# A minibinder against a DUF4357 domain from Neobacillus

A serine near the start of a short helix is the most distinctive residue at this site, offering a partner both its hydroxyl and its backbone for hydrogen bonding. It belongs to the target, a DUF4357 domain-containing protein from Neobacillus, which a 70-residue minibinder approaches with its second and third helices. All structures and outcomes described here are computed, from an assessment of the interface in predicted complexes, and none is measured.

Target sequence: MDNIFYAVSLNGVSGSGYPKHNGFLVVKGSKFSQEITLSISNGIAELRKKLIESNILVKEENYLVLTQDYLFTSASTASSLLFGRSSNGLKEWKLSNGKTLKEVLGKN

Starting binder: MSLLEKFKKLYELAKKGELTKEELEEYRILVQEVEFNPDDSPEMKEIRDLIPRIAAAILDSRMKAAAANN

This is the structural model for those sequences.
């Protein structure tokens, strides 16, 4: 519980995960945005395409569903894919008590 | 070698499917350093775009290797 971070949005995007191996592991079943914004980088768009092509992300009615636990190279890569926009994962990923990933990692 | 040059080299190796275990570990370490760096210079923005491009190339190579082994 205390080691699981969450990122959610009003439109139903929701993910959970934790830092692992200098990256960020996102848990199977997390709901990623089907839409992307103009702010998304070309690299993020390319990674999203590959994750869909590999069936790691699968289209459902309102979102893309992560079909297996997946280790993203960084918390920011993970949150940007989750939200479909550029984002800072150190601020976006939070424990249930609201403490950010930055606050947790910065204390160590 | 500059940080940008390191990431460009890793990207070329990743596109070829030629990253060693040691180079993959270097990539992970460098990405962590970038994650905590507040710099937003043009060079750093280019690096931040390369990070997911390298991840996509690694995944693509793994997909191609899996297909070849079937």
């Amino acid at each position: 519980m205390d080691n699981i971070f969450y990122a959610v949005s009003l439109n139903g995007v929701s993910g959970s995960g934790y830092p692992k191996h200098n990256g960020f592991l996102v848990v199977k079943g997390s709901k990623f945005s089907q839409e992307i914004t103009l702010s998304i980088s070309n690299g993020i768009a390319e990674l999203r395409k590959k994750l869909i092509e590999s069936n790691i992300l699968v289209k459902e009615e309102n979102y893309l569903v992560l079909t297996q636990d997946y280790l993203f190279t960084s918390a920011s890569t993970a949150s940007s894919l989750l939200f479909g926009r550029s984002s800072n994962g150190l601020k976006e990923w939070k424990l249930s008590n609201g403490k950010t990933l930055k606050e947790v990692l910065g204390k160590n | 070698m500059s940080l940008l040059e390191k990431f460009k080299k890793l990207y070329e190796l990743a596109k070829k499917g030629e990253l060693t275990k040691e180079e993959l570990e270097e990539y992970r370490i460098l990405v962590q350093e970038v994650e905590f760096n507040p710099d937003d210079s043009p060079e750093m923005k280019e690096i931040r775009d390369l990070i997911p491009r390298i991840a996509a190339a690694i995944l693509d190579s793994r997909m191609k290797a899996a297909a070849a082994n079937n």

The serine is target S76. Mutations always refer to the binder, and each mutant is made from and compared with the working design, the best so far.

## The target's N22 loop and L47 helix

L19M/Q32Y gives a predicted gain. Binder residue 19 lies in a loop and has no lasting contact with the target as either leucine or methionine. In helix 2, Y32 rests on target N22 as the glutamine did, but offers a broader, more rigid surface. Binder V31 also comes to lie against target T73, and binder R53 against target N42. The tyrosine is the likelier cause, although it is not tested alone. Both mutations enter the working design.

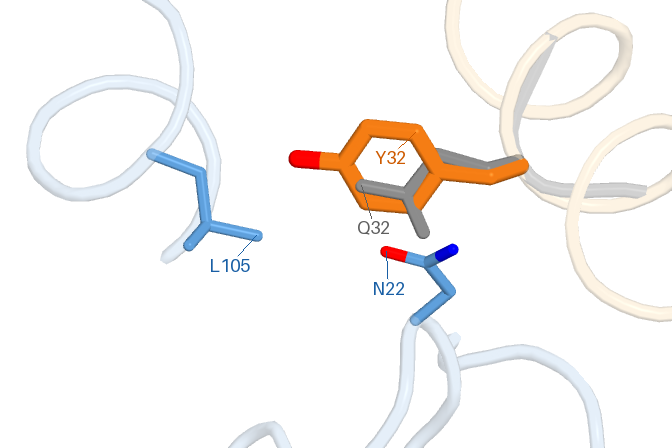
Q32Y beside target N22 and L105, with the old side chain in gray, the new one in orange and target residues in blue. The close-ups each come from a single predicted structure, whose polar contacts are dashed; a bond that most other predictions lack is treated as absent in the text.

With Y32H/L59R, computed binding falls sharply. The mutant cannot be placed reliably on the target, so only the old contacts offer clues. Histidine shrinks the ring that lay on target N22. In helix 3, L59 sat against target K50, L51 and I56, where an arginine would bring positive charge to nonpolar side chains and a lysine, plausibly the greater problem.

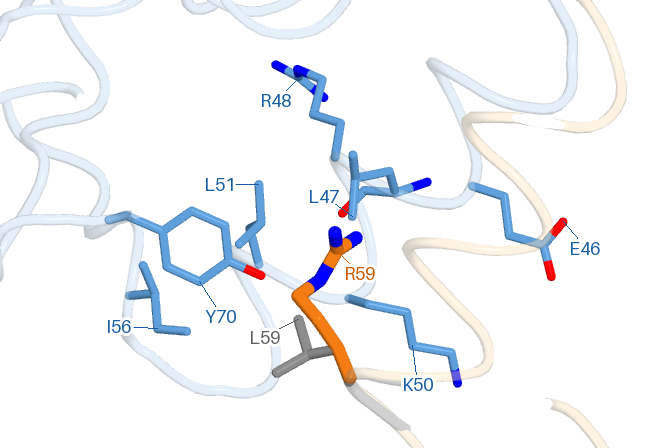
L59R, laid onto the working design's pose, with target E46, L47, R48, K50, L51, I56 and Y70.

R28N/A55G brings a predicted loss. In helix 2, R28 only grazed target H21 and N22, and the asparagine is similarly loose against target N22 and T73. In helix 3, A55 rested on target L47, which glycine hardly reaches. Losing that methyl group, and gaining a residue that favors helices poorly, may account for the decline.

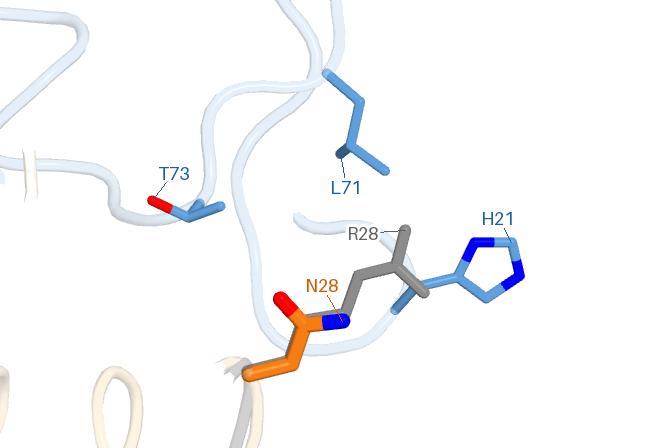
R28N with target H21, L71 and T73.

Computed binding goes up with R28F/V31A. Where the arginine made glancing contact, F28 settles against target N22, G23, L71 and T73. A flat ring suits this surface, since glycine leaves room for a close approach and leucine supplies a nonpolar partner. Nearby in helix 2, A31 largely gives up the valine's contact with target T73, which binder I51 now meets, while binder R53 leaves target N42. The ring probably drives the gain, though the smaller alanine may help accommodate it. This mutant becomes the working design.

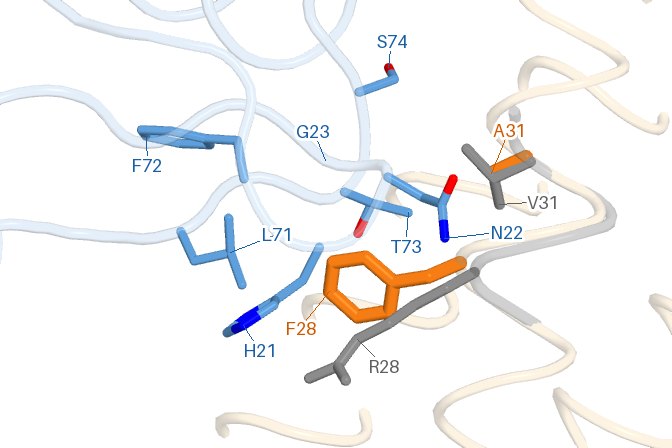
R28F/V31A with target H21, N22, G23, L71, F72, T73 and S74.

## The target's L90 patch and charged helix face

F36E/I51T produces a large predicted loss. F36, in helix 2, covered target L90 and L105, whereas the glutamate finds no steady partner, as might be expected of a charge facing leucines. In helix 3, T51 still touches target T73. The disturbance spreads: binder Y27 loses a hydrogen bond to target T73, and binder F28 slips off target N22 and G23. New packing by binder A31, R53 and A56 evidently does not compensate.

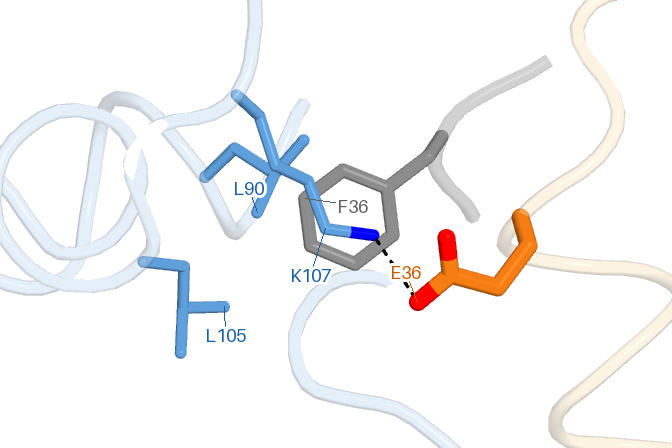
F36E with target L90, L105 and K107.

R53Y/D60E, both in helix 3, leaves computed binding essentially unchanged. The tyrosine trades the arginine's salt bridge with target E46 for packing along target N42, G43 and E46. E60 preserves the aspartate's salt bridge to target K50, but comes near the like charge of target E53. These effects may be small or may cancel. The working design keeps R53 and D60.

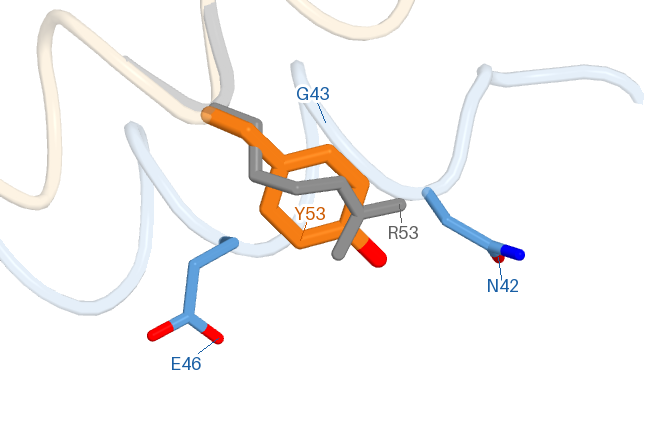
R53Y with target N42, G43 and E46.

## Around target S76

Y32T/E35I lowers computed binding steeply, and no dependable complex emerges. In the working design, Y32 spans target N22 and L105, a reach that threonine lacks. E35, also in helix 2, hydrogen-bonds to the backbone of target A75 and S76 and to the serine hydroxyl, while lying against target S76 and L90. A carboxylate suits the start of a helix, where backbone NH groups lack partners, and isoleucine cannot accept their hydrogen bonds.

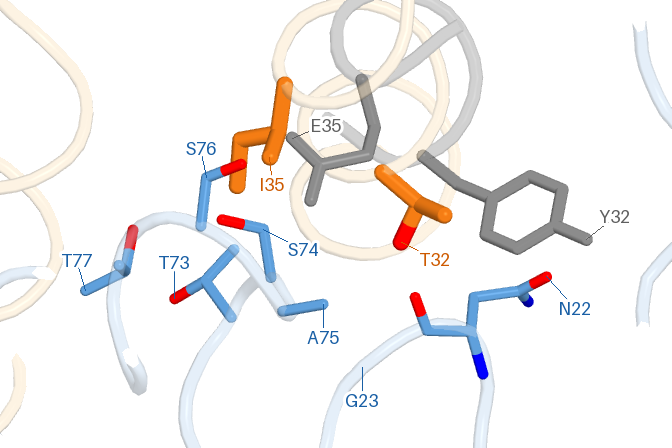
Y32T/E35I, superposed on the working design's pose, with target N22, G23, T73, S74, A75, S76 and T77.

A large predicted loss follows from E35N/A55E. The shorter, neutral N35 keeps a hydrogen bond to target S76 and contact with target L90, but loses the backbone bonds. E55 stays on target L47, reaches target F72 and hydrogen-bonds to target Y70 and T73, while binder D49 loses its bond to the backbone of target N42. The new bonds may not repay the cost of burying a charge beside nonpolar residues, but that effect cannot be separated from the change at position 35.

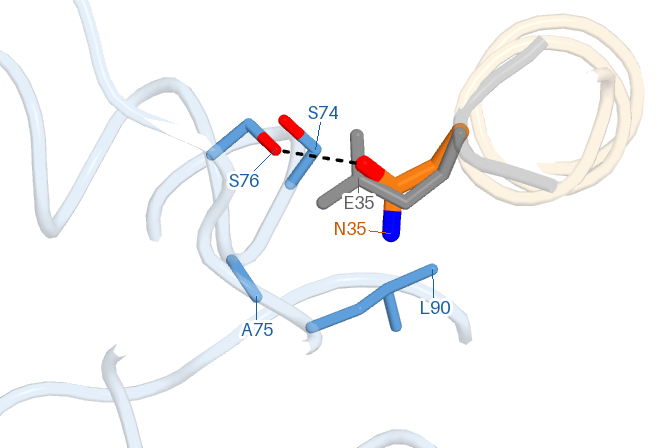
E35N with target S74, A75, S76 and L90.

For F28L/F36R, computed binding drops far below that of the working design. Of the phenylalanine's partners, L28 retains only target T73, suggesting that nonpolar character alone does not replace the ring. R36 merely brushes target L90, L105 and G106, and neighboring binder E35 no longer packs against target S76. Both aromatic patches loosen together, so their shares of the loss are unknown.

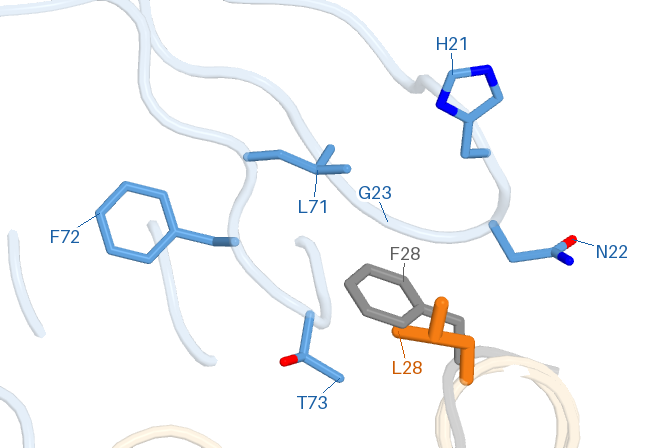
F28L with target H21, N22, G23, L71, F72 and T73.

E35L/M63N incurs a heavy predicted loss. The binder's position becomes uncertain. Leucine approaches glutamate in size but offers no hydrogen bonds to target A75 or S76. Far along helix 3, M63 lay against target E53 and S54, which a short asparagine may struggle to reach.

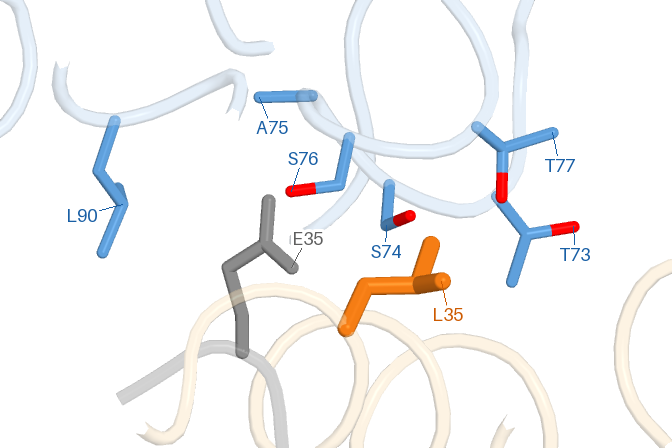
E35L, overlaid on the working design's pose, with target T73, S74, A75, S76, T77 and L90.

## The target's nonpolar patches and their polar neighbors

F28R/D60P sends computed binding far down. Restored to position 28, arginine again only skims target H21 and N22. P60 gives up the salt bridge with target K50, scarcely meets target S54, and probably distorts helix 3, since proline cannot donate a backbone hydrogen bond. Binder L59 and M63 accordingly lose target I56 and S54, respectively, and binder E35 loses its bond to the backbone of target A75.

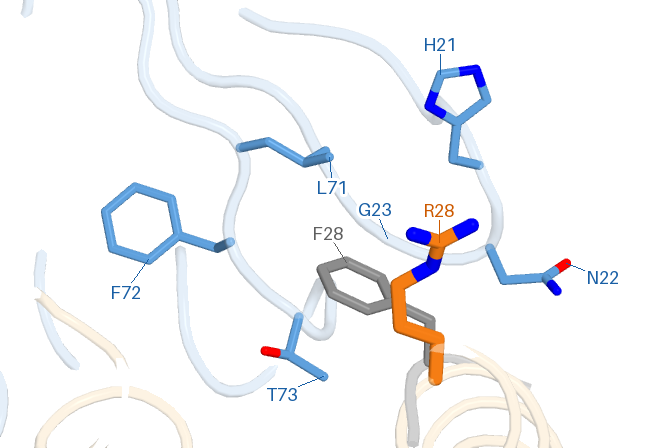
F28R with target H21, N22, G23, L71, F72 and T73.

The predicted loss with F36E/L59S is also large. No trustworthy placement is found. Glutamate replaces the ring that covered target L90 and L105, and serine is too small and polar to fill the leucine's place against target K50, L51 and I56. The mutant presumably gives up nonpolar burial on both helices at once.

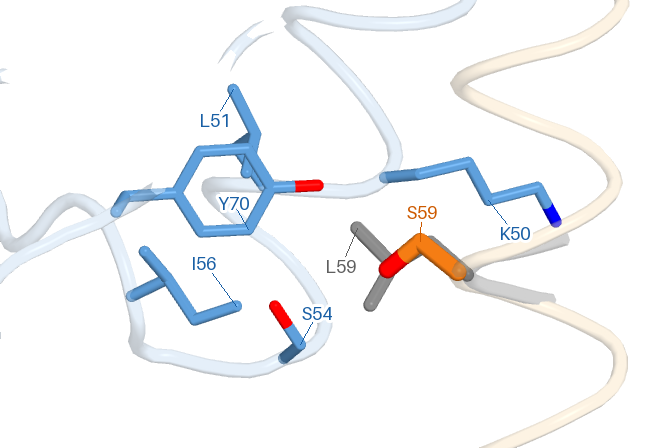
L59S, laid onto the working design's pose, with target K50, L51, S54, I56 and Y70.

Under Y32V/E35M, computed binding goes down markedly, leaving the arrangement of the complex unresolved. Valine is probably too short to bridge target N22 and L105. Methionine has the length and flexibility of glutamate without its carboxylate, so reach alone seems insufficient at target A75 and S76, although the simultaneous loss of tyrosine limits that inference.

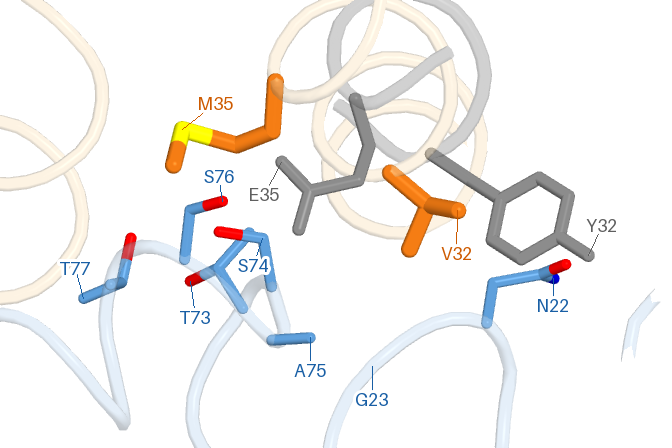
Y32V/E35M, superposed on the working design's pose, with target N22, G23, T73, S74, A75, S76 and T77.

E35I/F36Q results in a severe predicted loss. This mutant has no reliable docked structure either. It reverses the polarity of adjacent binder positions, putting a hydrocarbon where target A75 and S76 offer hydrogen bonds and an amide where target L90 and L105 offer nonpolar surface. Both substitutions appear mismatched to their surroundings.

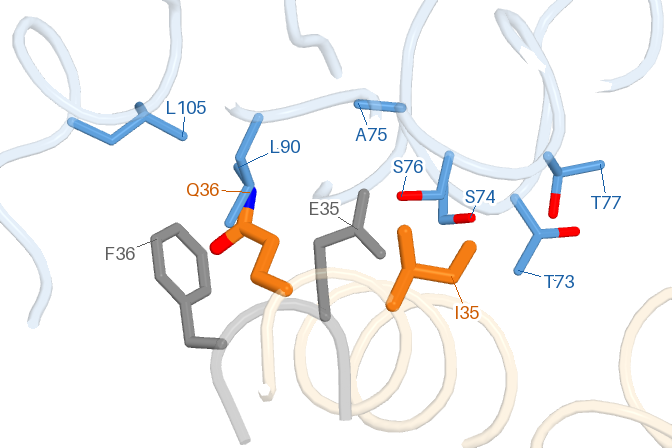
E35I/F36Q, overlaid on the working design's pose, with target T73, S74, A75, S76, T77, L90 and L105.

## From target S41 to S54

Computed binding declines greatly with R53P/M63L. L63 keeps contact with target S54 but not target E53. P53 still touches target G43 and loses the salt bridge to target E46, yet the tyrosine mutant lost that bridge with no net cost. More telling, binder D49, one turn away, loses its hydrogen bonds to target S41 and the backbone of target N42 and G43. Proline probably disturbs the part of helix 3 that positions the aspartate.

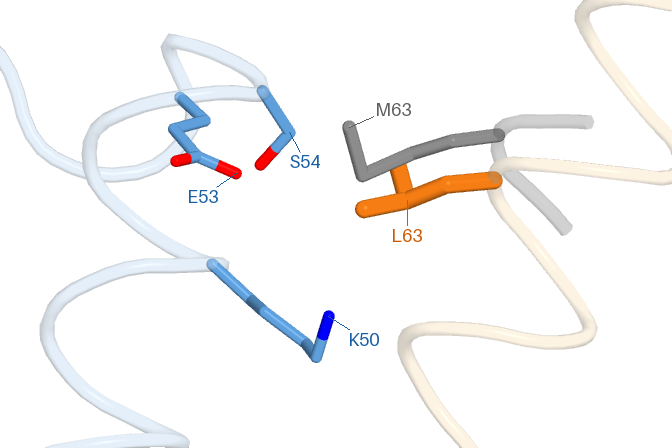
M63L with target K50, E53 and S54.

D49T/M63T carries a large predicted loss. How this mutant would sit on the target is unclear. D49 met target S41, N42 and G43 at the start of a helix, much as binder E35 meets target S76, and a neutral threonine is unlikely to reproduce those hydrogen bonds. T63 would also have less reach toward target E53 and S54.

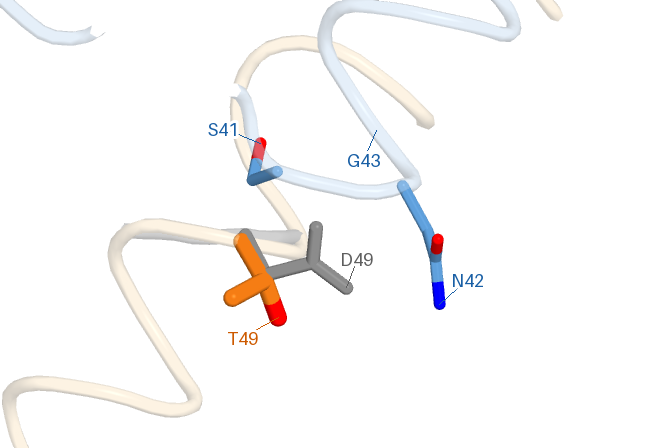
D49T, laid onto the working design's pose, with target S41, N42 and G43.

## What the target asks of a binder

The best design overall carries L19M/R28F/V31A/Q32Y. It shows a large predicted gain over the start, and its interface is modelled with confidence.

Final binder: MSLLEKFKKLYELAKKGEMTKEELEEYFILAYEVEFNPDDSPEMKEIRDLIPRIAAAILDSRMKAAAANN

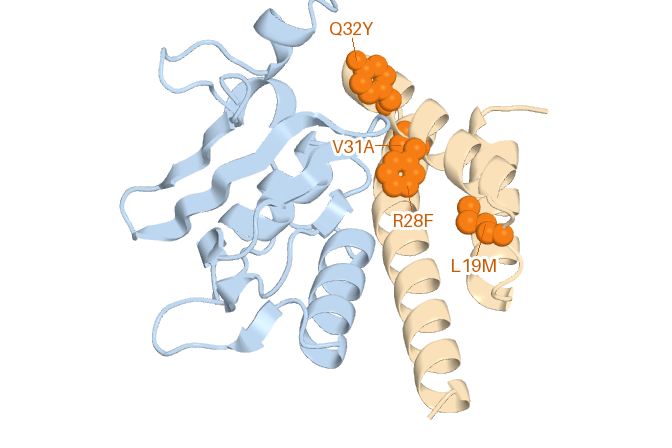
The final complex, with the target in pale blue, the binder in pale orange and side chains that differ from the start as orange spheres.

Because mutations come in pairs, the role of each position remains an inference. The predictions favor a carboxylate at the start of each of two target helices: binder E35 at target A75 and S76, and binder D49 at target S41, N42 and G43. They also favor aromatic rings along helix 2, with F28 over target G23 and L71, Y32 between target N22 and L105, and F36 on target L90 and L105.

On helix 3, the favored pattern is alanine at 55 against target L47, leucine at 59 against target L51 and I56, an acid at 60 for target K50, and methionine at 63 beside target S54. Binder position 53 appears to accept arginine or tyrosine. The predictions argue against removing either helix-capping carboxylate, shrinking the rings, placing charged or polar groups on the leucine patches, and introducing glycine or proline into the contacting face of helix 3.